# Shaping a helical minibinder against avidin

## The starting design

The starting design was a 65-residue helical minibinder modeled with its third helix lying against a shark avidin.

Target sequence: MQPAVWYLALVLSTAAISIDASTAHSKPTISGCWENELGSVLAIDVDGAGQVNGRYRSKVAEGRSGAEGSVVGSYQSGNLPTFGFVVKWASPGTTEAISVWTGQYFMLNDKEVLDTMWLLRNNVRTESMNWDATRVGMDIFYRREGTCPI

Starting binder: MEELTREELRDLAIEAFNEWLDSLPEDEREEIENNPITRYFILQQFYQPVYEEYQRRRRRRRRRR

This is the structural model for those sequences.
């Protein structure tokens, strides 16, 4: 499959498009430090087996209250990698919930993003409460350069 | 609101979240406030429609040549 062509800044190409693939943009990595719209930080590393490991720290703009957890997941390598990960929360009062993300890497207007959807599953005491226990949303992470604050 | 920074969108979402939280019965409010995971993700849900509406308006603005 030929890589997508980015109009403004990056051209990903194969030799079939007249650019030697060995000189084209290398496959992107999702390893690194990422920050979402609320200031939460995701620090992840992808190993040679496609395993994702790291840490997540939630933050609201004021109050500095939040939760931290470890990240475990997988990714599919490629020009625009897809991935999924679980956060195992470790802060006091958070260990009965689990959160998962699934998403994909993109390069938009010279900015690297992870476009994701997440599920938060809370613990409920009876099965009759099951469908009240899961929340869903979208989350966009932007790469953060420099020292990751977690 | 023609153009907002990401920080301004975040502040709007936080304001809306806090107003909603203050409108709840005290027992429900306390339950959310004592669960930082639920609180965080509910705030994220408040941000999502603000961001989506802002992006929708930007895409529908007449364009450049």
């Amino acid at each position: 499959m030929q890589p997508a062509v980015w109009y403004l800044a990056l051209v990903l190409s194969t030799a079939a498009i007249s650019i030697d693939a060995s000189t084209a943009h290398s496959k992107p990595t999702i390893s690194g430090c990422w920050e979402n719209e609320l200031g939460s930080v995701l620090a992840i590393d992808v190993d040679g087996a496609g395993q994702v490991n790291g840490r997540y720290r939630s933050k609201v703009a004021e109050g500095r209250s939040g939760a931290e957890g470890s990240v475990v997941g997988s990714y599919q390598s490629g020009n625009l990698p897809t991935f999924g990960f679980v956060v195992k929360w470790a802060s006091p009062g958070t260990t009965e919930a689990i959160s998962v993300w699934t998403g994909q890497y993109f390069m938009l207007n010279d900015k690297e993003v992870l476009d994701t959807m997440w599920l938060l599953r809370n613990n409920v005491r009876t099965e009759s409460m099951n469908w009240d226990a899961t929340r869903v949303g979208m989350d966009i992470f932007y790469r953060r350069e420099g020292t990751c604050p977690i | 609101m023609e153009e907002l920074t990401r920080e301004e969108l975040r502040d709007l979402a936080i304001e809306a979240f806090n107003e909603w939280l203050d409108s709840l019965p005290e027992d429900e409010r306390e339950e959310i406030e004592n669960n930082p995971i639920t609180r965080y993700f509910i705030l994220q849900q408040f941000y999502q429609p603000v961001y989506e509406e802002y992006q929708r308006r930007r895409r529908r603005r007449r364009r450049r040549r």

Binder Y40 and F41 reached into a pocket with a polar side (avidin's N36, S40, Y56 and S58) and a largely aromatic side (W89, W101, W118 and L120). From helix 1, R6 and R10 touched the rim.

All structures and all judgments of binding were computed, not measured. Each mutant was built on the template, the best design up to that point. Mutated positions belong to the binder, and their contact partners to avidin.

## The pocket and its rim

The first mutant combined Y40Q, F41H and Y51K. Y40 had hydrogen-bonded to N36, S40 and Y56, F41 had lain among the tryptophans, and Y51 against I140. The predicted verdict was a large gain, and this mutant became the template. Q40 kept the bond to Y56, H41 added one to S99 while still touching W101 and W118, and K51 formed a salt bridge with E37. Smaller, polar side chains may have suited the pocket better.

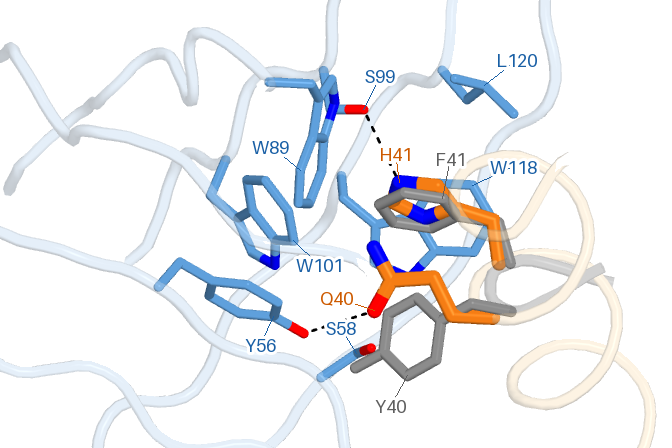
Y40Q and F41H near Y56, S99 and W118, with old side chains gray, new ones orange and target residues blue. Dashes in these pictures mark polar contacts in a single prediction; some don't hold up in repeat predictions, and the text doesn't count them.

R6I, E33Y and K51N replaced a contact with E37 and salt bridges to R64 and E37, respectively. As modeled, they appeared to impair binding severely. I6 hardly reached E37, Y33 merely leaned on R64, and N51 grazed I140. Losing both charge pairs probably mattered.

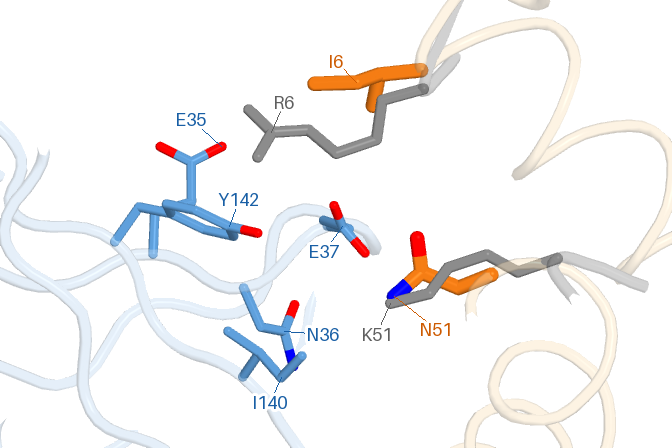
R6I and K51N near avidin's E37, I140 and Y142.

I37V, Q44F and Y47H altered residues that touched W89 and T94, bonded to D139, and rested on E37 and L38, respectively. Introduced into the template, they produced a predicted loss. V37 and H47 kept their predecessors' partners, while F44 gained W101 but gave up the bond to D139. Its ring may have been too bulky there.

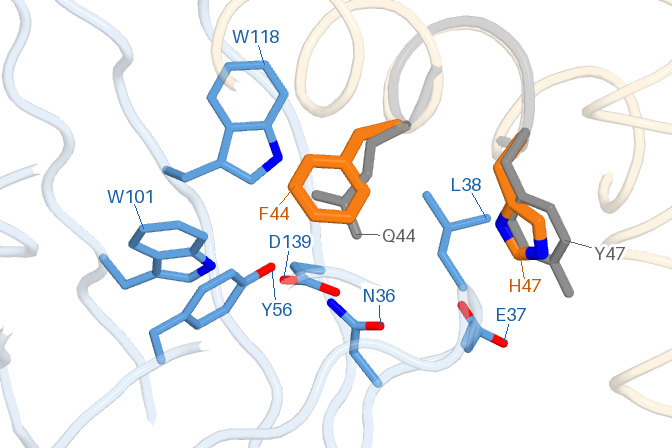
Q44F and Y47H near avidin's E37, L38, W118 and D139.

R10A, E33Q and Q48L removed hydrogen bonds to the backbone of E37 and L38, the bridge to R64, and a hydrogen bond to E37. Computed binding worsened. A10 scarcely reached the rim, while Q33 and L48 only rested against R64 and M138, suggesting that simple contact could not replace the polar links.

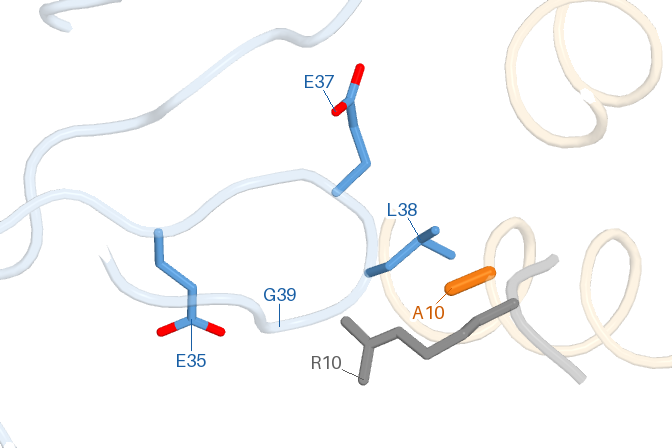
R10A near avidin's E37 and L38.

## Helix 3 and the surrounding loops

L21P, P36I and Y47F changed a residue grazing R64, one against G66 and A67, and one against E37 and L38. Swapped in, they sharply impaired predicted binding, and no reliable placement emerged. Proline suits the start of a helix but lacks the backbone NH needed further along, so adding one to helix 1 and removing one from the start of helix 3 may have disturbed the fold.

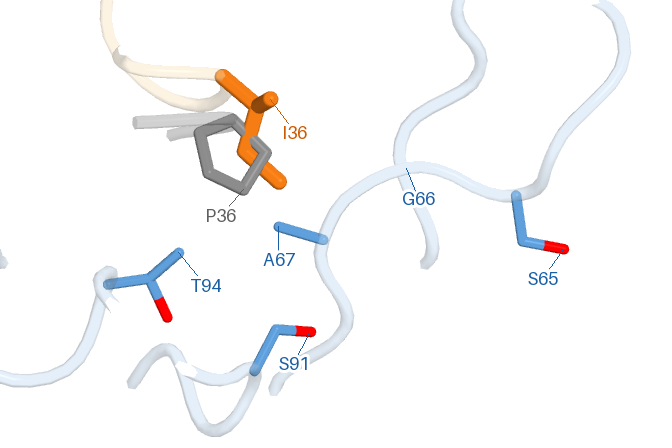
P36I near avidin's G66, A67 and T94.

Next came R39Y, Q44K and K51Y. R39 had bonded to the S65 backbone beside the like-charged R64, Q44 had bonded to D139, and K51 had paired with E37. The predicted verdict was roughly neutral, and the template stayed. Y39 lay on V60 and A61, K44 formed a salt bridge with D139, and Y51 bonded to D139 and the I140 backbone. Binder R6 now paired with E37, so new links plausibly offset those lost.

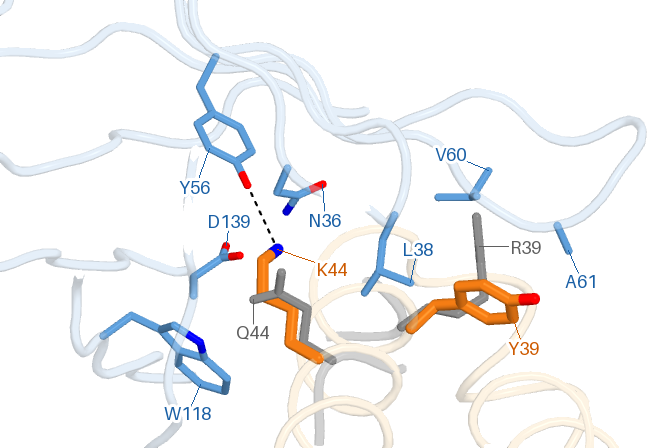
Q44K and R39Y near avidin's V60, A61 and D139.

R10Q, R39E and Q48M replaced residues that bonded to the E37–L38 backbone, the S65 backbone and E37. In the model, they appeared to weaken binding greatly. E39 gained a salt bridge with R64, but Q10 kept only the backbone bond to E37, M48 simply touched M138, and binder Q40 lost its bond to Y56. The new charge pair apparently could not compensate.

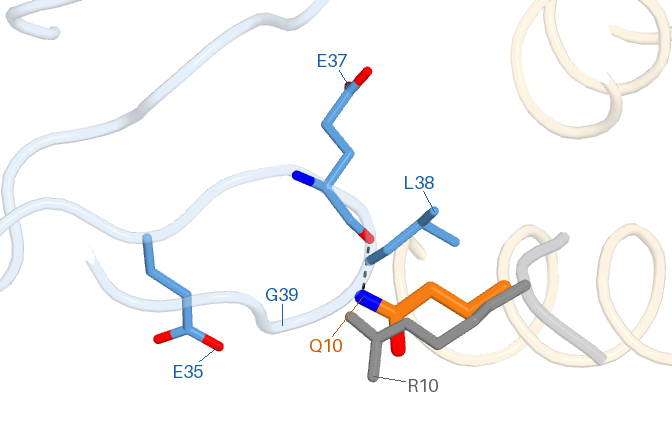
R10Q near avidin's E37, L38 and G39.

R10V, N35R and H41R altered the rim-binding arginine, a loop residue grazing T95, and the histidine bonded to S99. Together they produced a predicted loss. V10 only touched L38, R35 bonded to N123, and R41 left S99 and W101 for Y56 and D139. Arginine may have been too long for the histidine's niche.

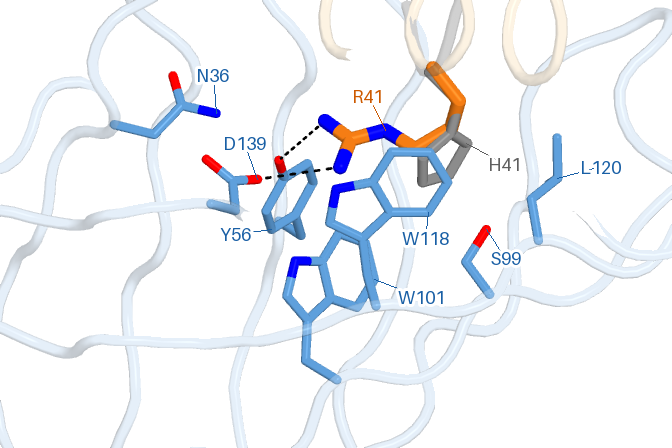
H41R near avidin's Y56, S99, W118 and D139.

L43E, K51N and E52M changed residues that rested on L38, paired with E37 and grazed M138. Binding was expected to worsen. E43 still touched L38, N51 met I140 and M52 met M138, while binder R10 lost its hold on the rim. A carboxylate against leucine was probably a poor match.

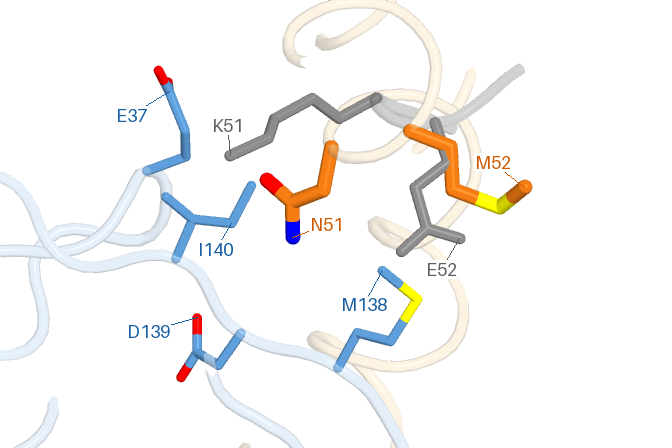
K51N and E52M near avidin's E37, M138 and I140, with the old binder laid onto the new pose.

## The aromatic side of the pocket and its approaches

Q40Y and H41F restored the original rings in place of the residues bonded to Y56 and S99. Swapped into the template, they impaired predicted binding. Y40 regained bonds to N36 and S40, and F41 regained W89 but could not bond to S99. Because K51 remained, the comparison supported the Q40–H41 pair itself, although the rings touched more of the pocket.

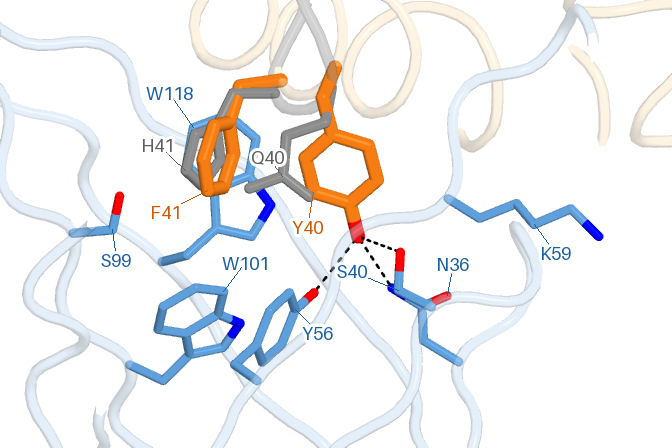
Q40Y and H41F near avidin's N36, S40, Y56, S99 and W118.

R6Y, R10H and E33D replaced a contact with E37, the rim backbone bonds and the bridge to R64. The computed verdict was a large loss, with the binder shifting position. Y6 bonded to the E37 backbone, but H10 only touched L38 and D33 hardly reached R64. The shorter side chains probably could not span the gaps.

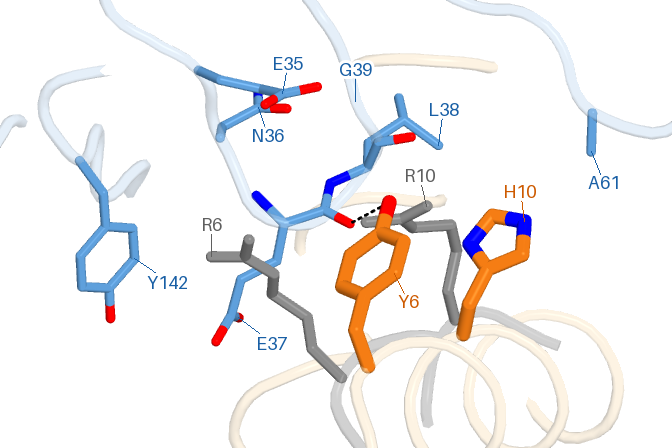
R10H and R6Y near avidin's E37, L38 and Y142.

H41L and L43F changed the partners of S99 and L38. As modeled, they appeared to damage binding severely, and the binder could not be placed with confidence. No contacts were available to explain this, though leucine would have lacked both histidine's flat ring and its hydrogen bond.

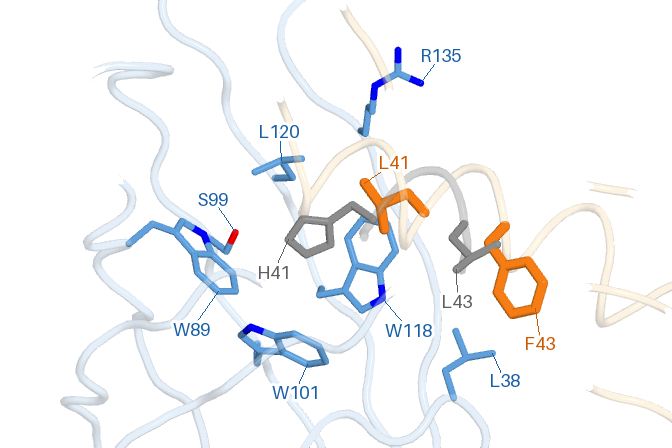
H41L and L43F near avidin's L38, S99 and W118.

N18D, I37K and Q48E put charges where neutral residues had bonded to R64, touched W89 and T94, and bonded to E37. They produced a large predicted loss and no trustworthy complex. Lysine may have been unwelcome beside W89, and E48 may have repelled E37.

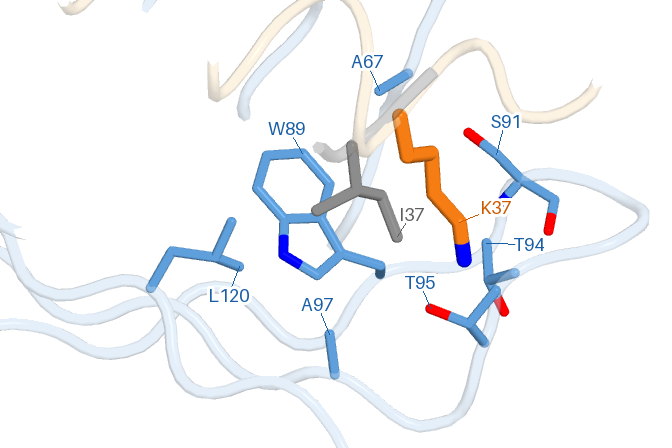
I37K near avidin's W89, T94 and L120, with the mutant laid onto the earlier design's pose.

I37V and F46I trimmed a residue against W89 and T94 and another with no stable target contact. Predicted binding improved, and both mutations entered the template. V37 kept the same partners and I46 still had no steady ones, so the contacts did not explain the gain.

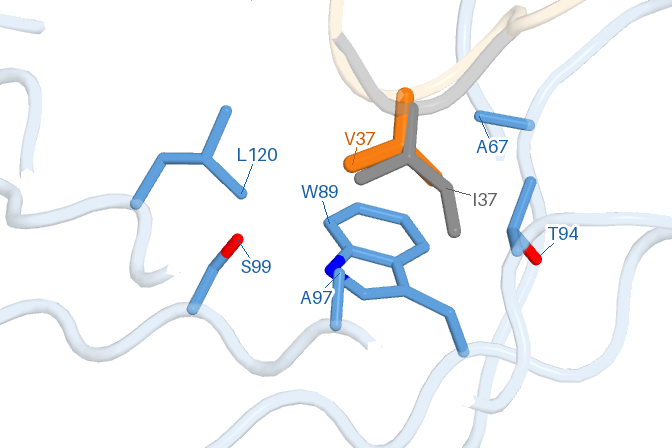
I37V near avidin's W89, T94 and L120.

P36N and H41I replaced the proline against G66, A67 and T94 and the histidine bonded to S99. Swapped in, they greatly impaired predicted binding and left the placement uncertain. Either could have been responsible, since earlier mutants with P36I or H41L had behaved similarly.

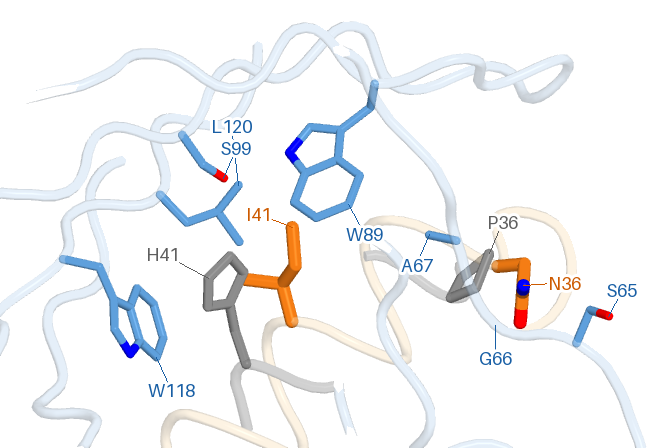
H41I and P36N near avidin's G66, A67, S99 and W118.

## The polar side of the pocket

The next mutant carried T38N, Q40E and Q44L. T38 had grazed L120, N122 and R135, Q40 had bonded to Y56, and Q44 to Y56, W118 and D139. The predicted verdict was a gain, and all three were carried forward. N38 bonded to N122, E40 to N36, S40, Y56 and S58, and L44 nestled against L38, W118 and D139. These hydrogen-bond donors probably suited a carboxylate well enough to outweigh the like charge of nearby D139.

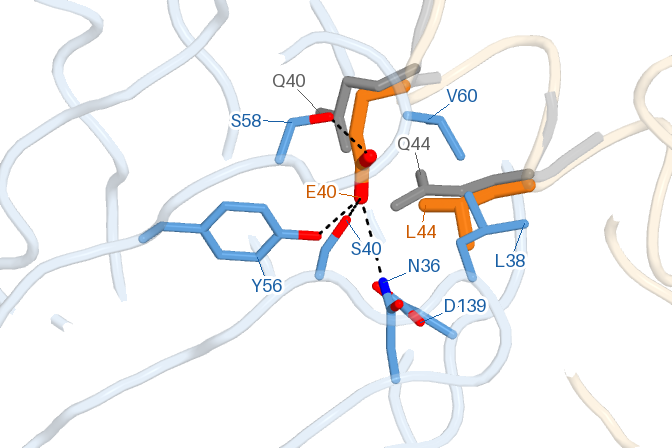
Q40E and Q44L near avidin's N36, L38, S40, Y56, S58 and D139.

R10K, E40M and Q48M altered the bond to the L38 backbone, the new polar network and a contact with M138. In the model, they appeared to impair binding severely. K10 lost the bond and sat near the like-charged K59, while M48 added I140. M40 touched Y56, S58 and W89 without hydrogen bonding, probably leaving the pocket's donors unsatisfied.

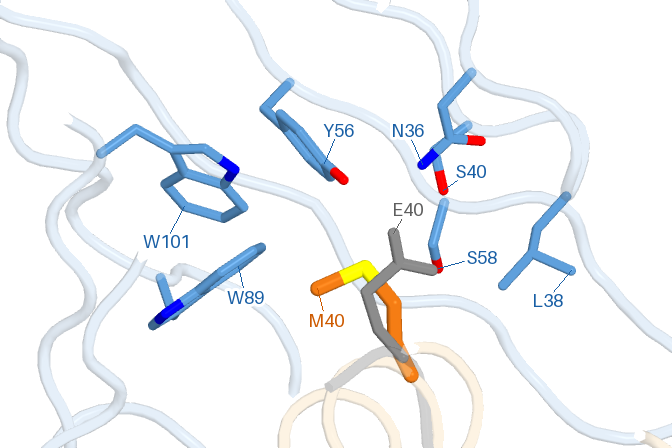
E40M near avidin's N36, S40, Y56, S58 and W89.

R6L, R39V and E40Q replaced residues that touched E37 and Y142, bonded to the V60 backbone, and held the polar network. They produced a large predicted loss. L6 lost Y142, V39 only touched V60, and Q40 bonded to Y56 alone. An amide seemed an incomplete substitute for the carboxylate, though the arginines may also have mattered.

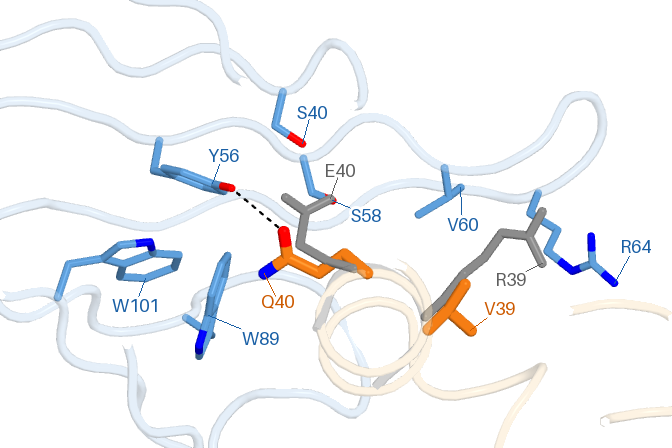
E40Q and R39V near avidin's S40, Y56, S58 and V60.

## What the predictions favor

The best design carried I37V, T38N, Y40E, F41H, Q44L, F46I and Y51K. It was predicted to bind far better than the start, with a confidently modeled interface.

Final binder: MEELTREELRDLAIEAFNEWLDSLPEDEREEIENNPVNREHILLQIYQPVKEEYQRRRRRRRRRR

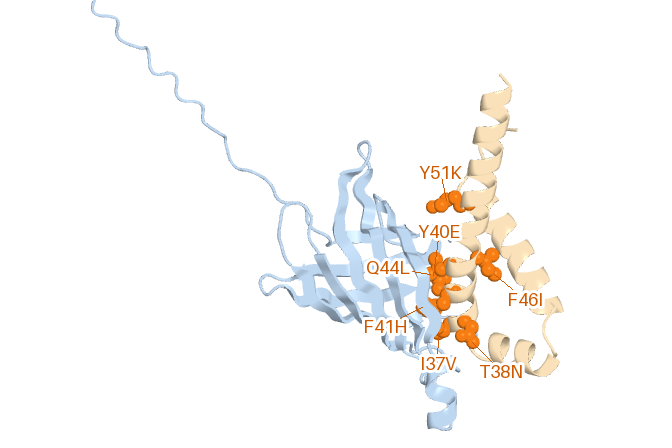
The final complex, with avidin pale blue, the binder pale orange and side chains that differ from the start as orange spheres.

Because mutations came in groups, single-position preferences remain inferences. The predictions favor glutamate at binder position 40, bonding to avidin's N36, S40, Y56 and S58, and histidine at 41, reaching S99 among the tryptophans. Around this pair they favor proline at 36, asparagine at 38 for avidin's N122, and modest nonpolar side chains: valine at 37 against W89, and leucines at 43 and 44 against L38.

At the rim, they favor long, basic side chains: R6 and K51 near avidin's E37, R10 at the L38 backbone and R39 at the V60 backbone, although tyrosines at 39 and 51 were tolerated alongside K44. They disfavor replacing H41, P36 or R10, putting a nonpolar residue at 40, placing charge at 37 or 43, and introducing proline within helix 1.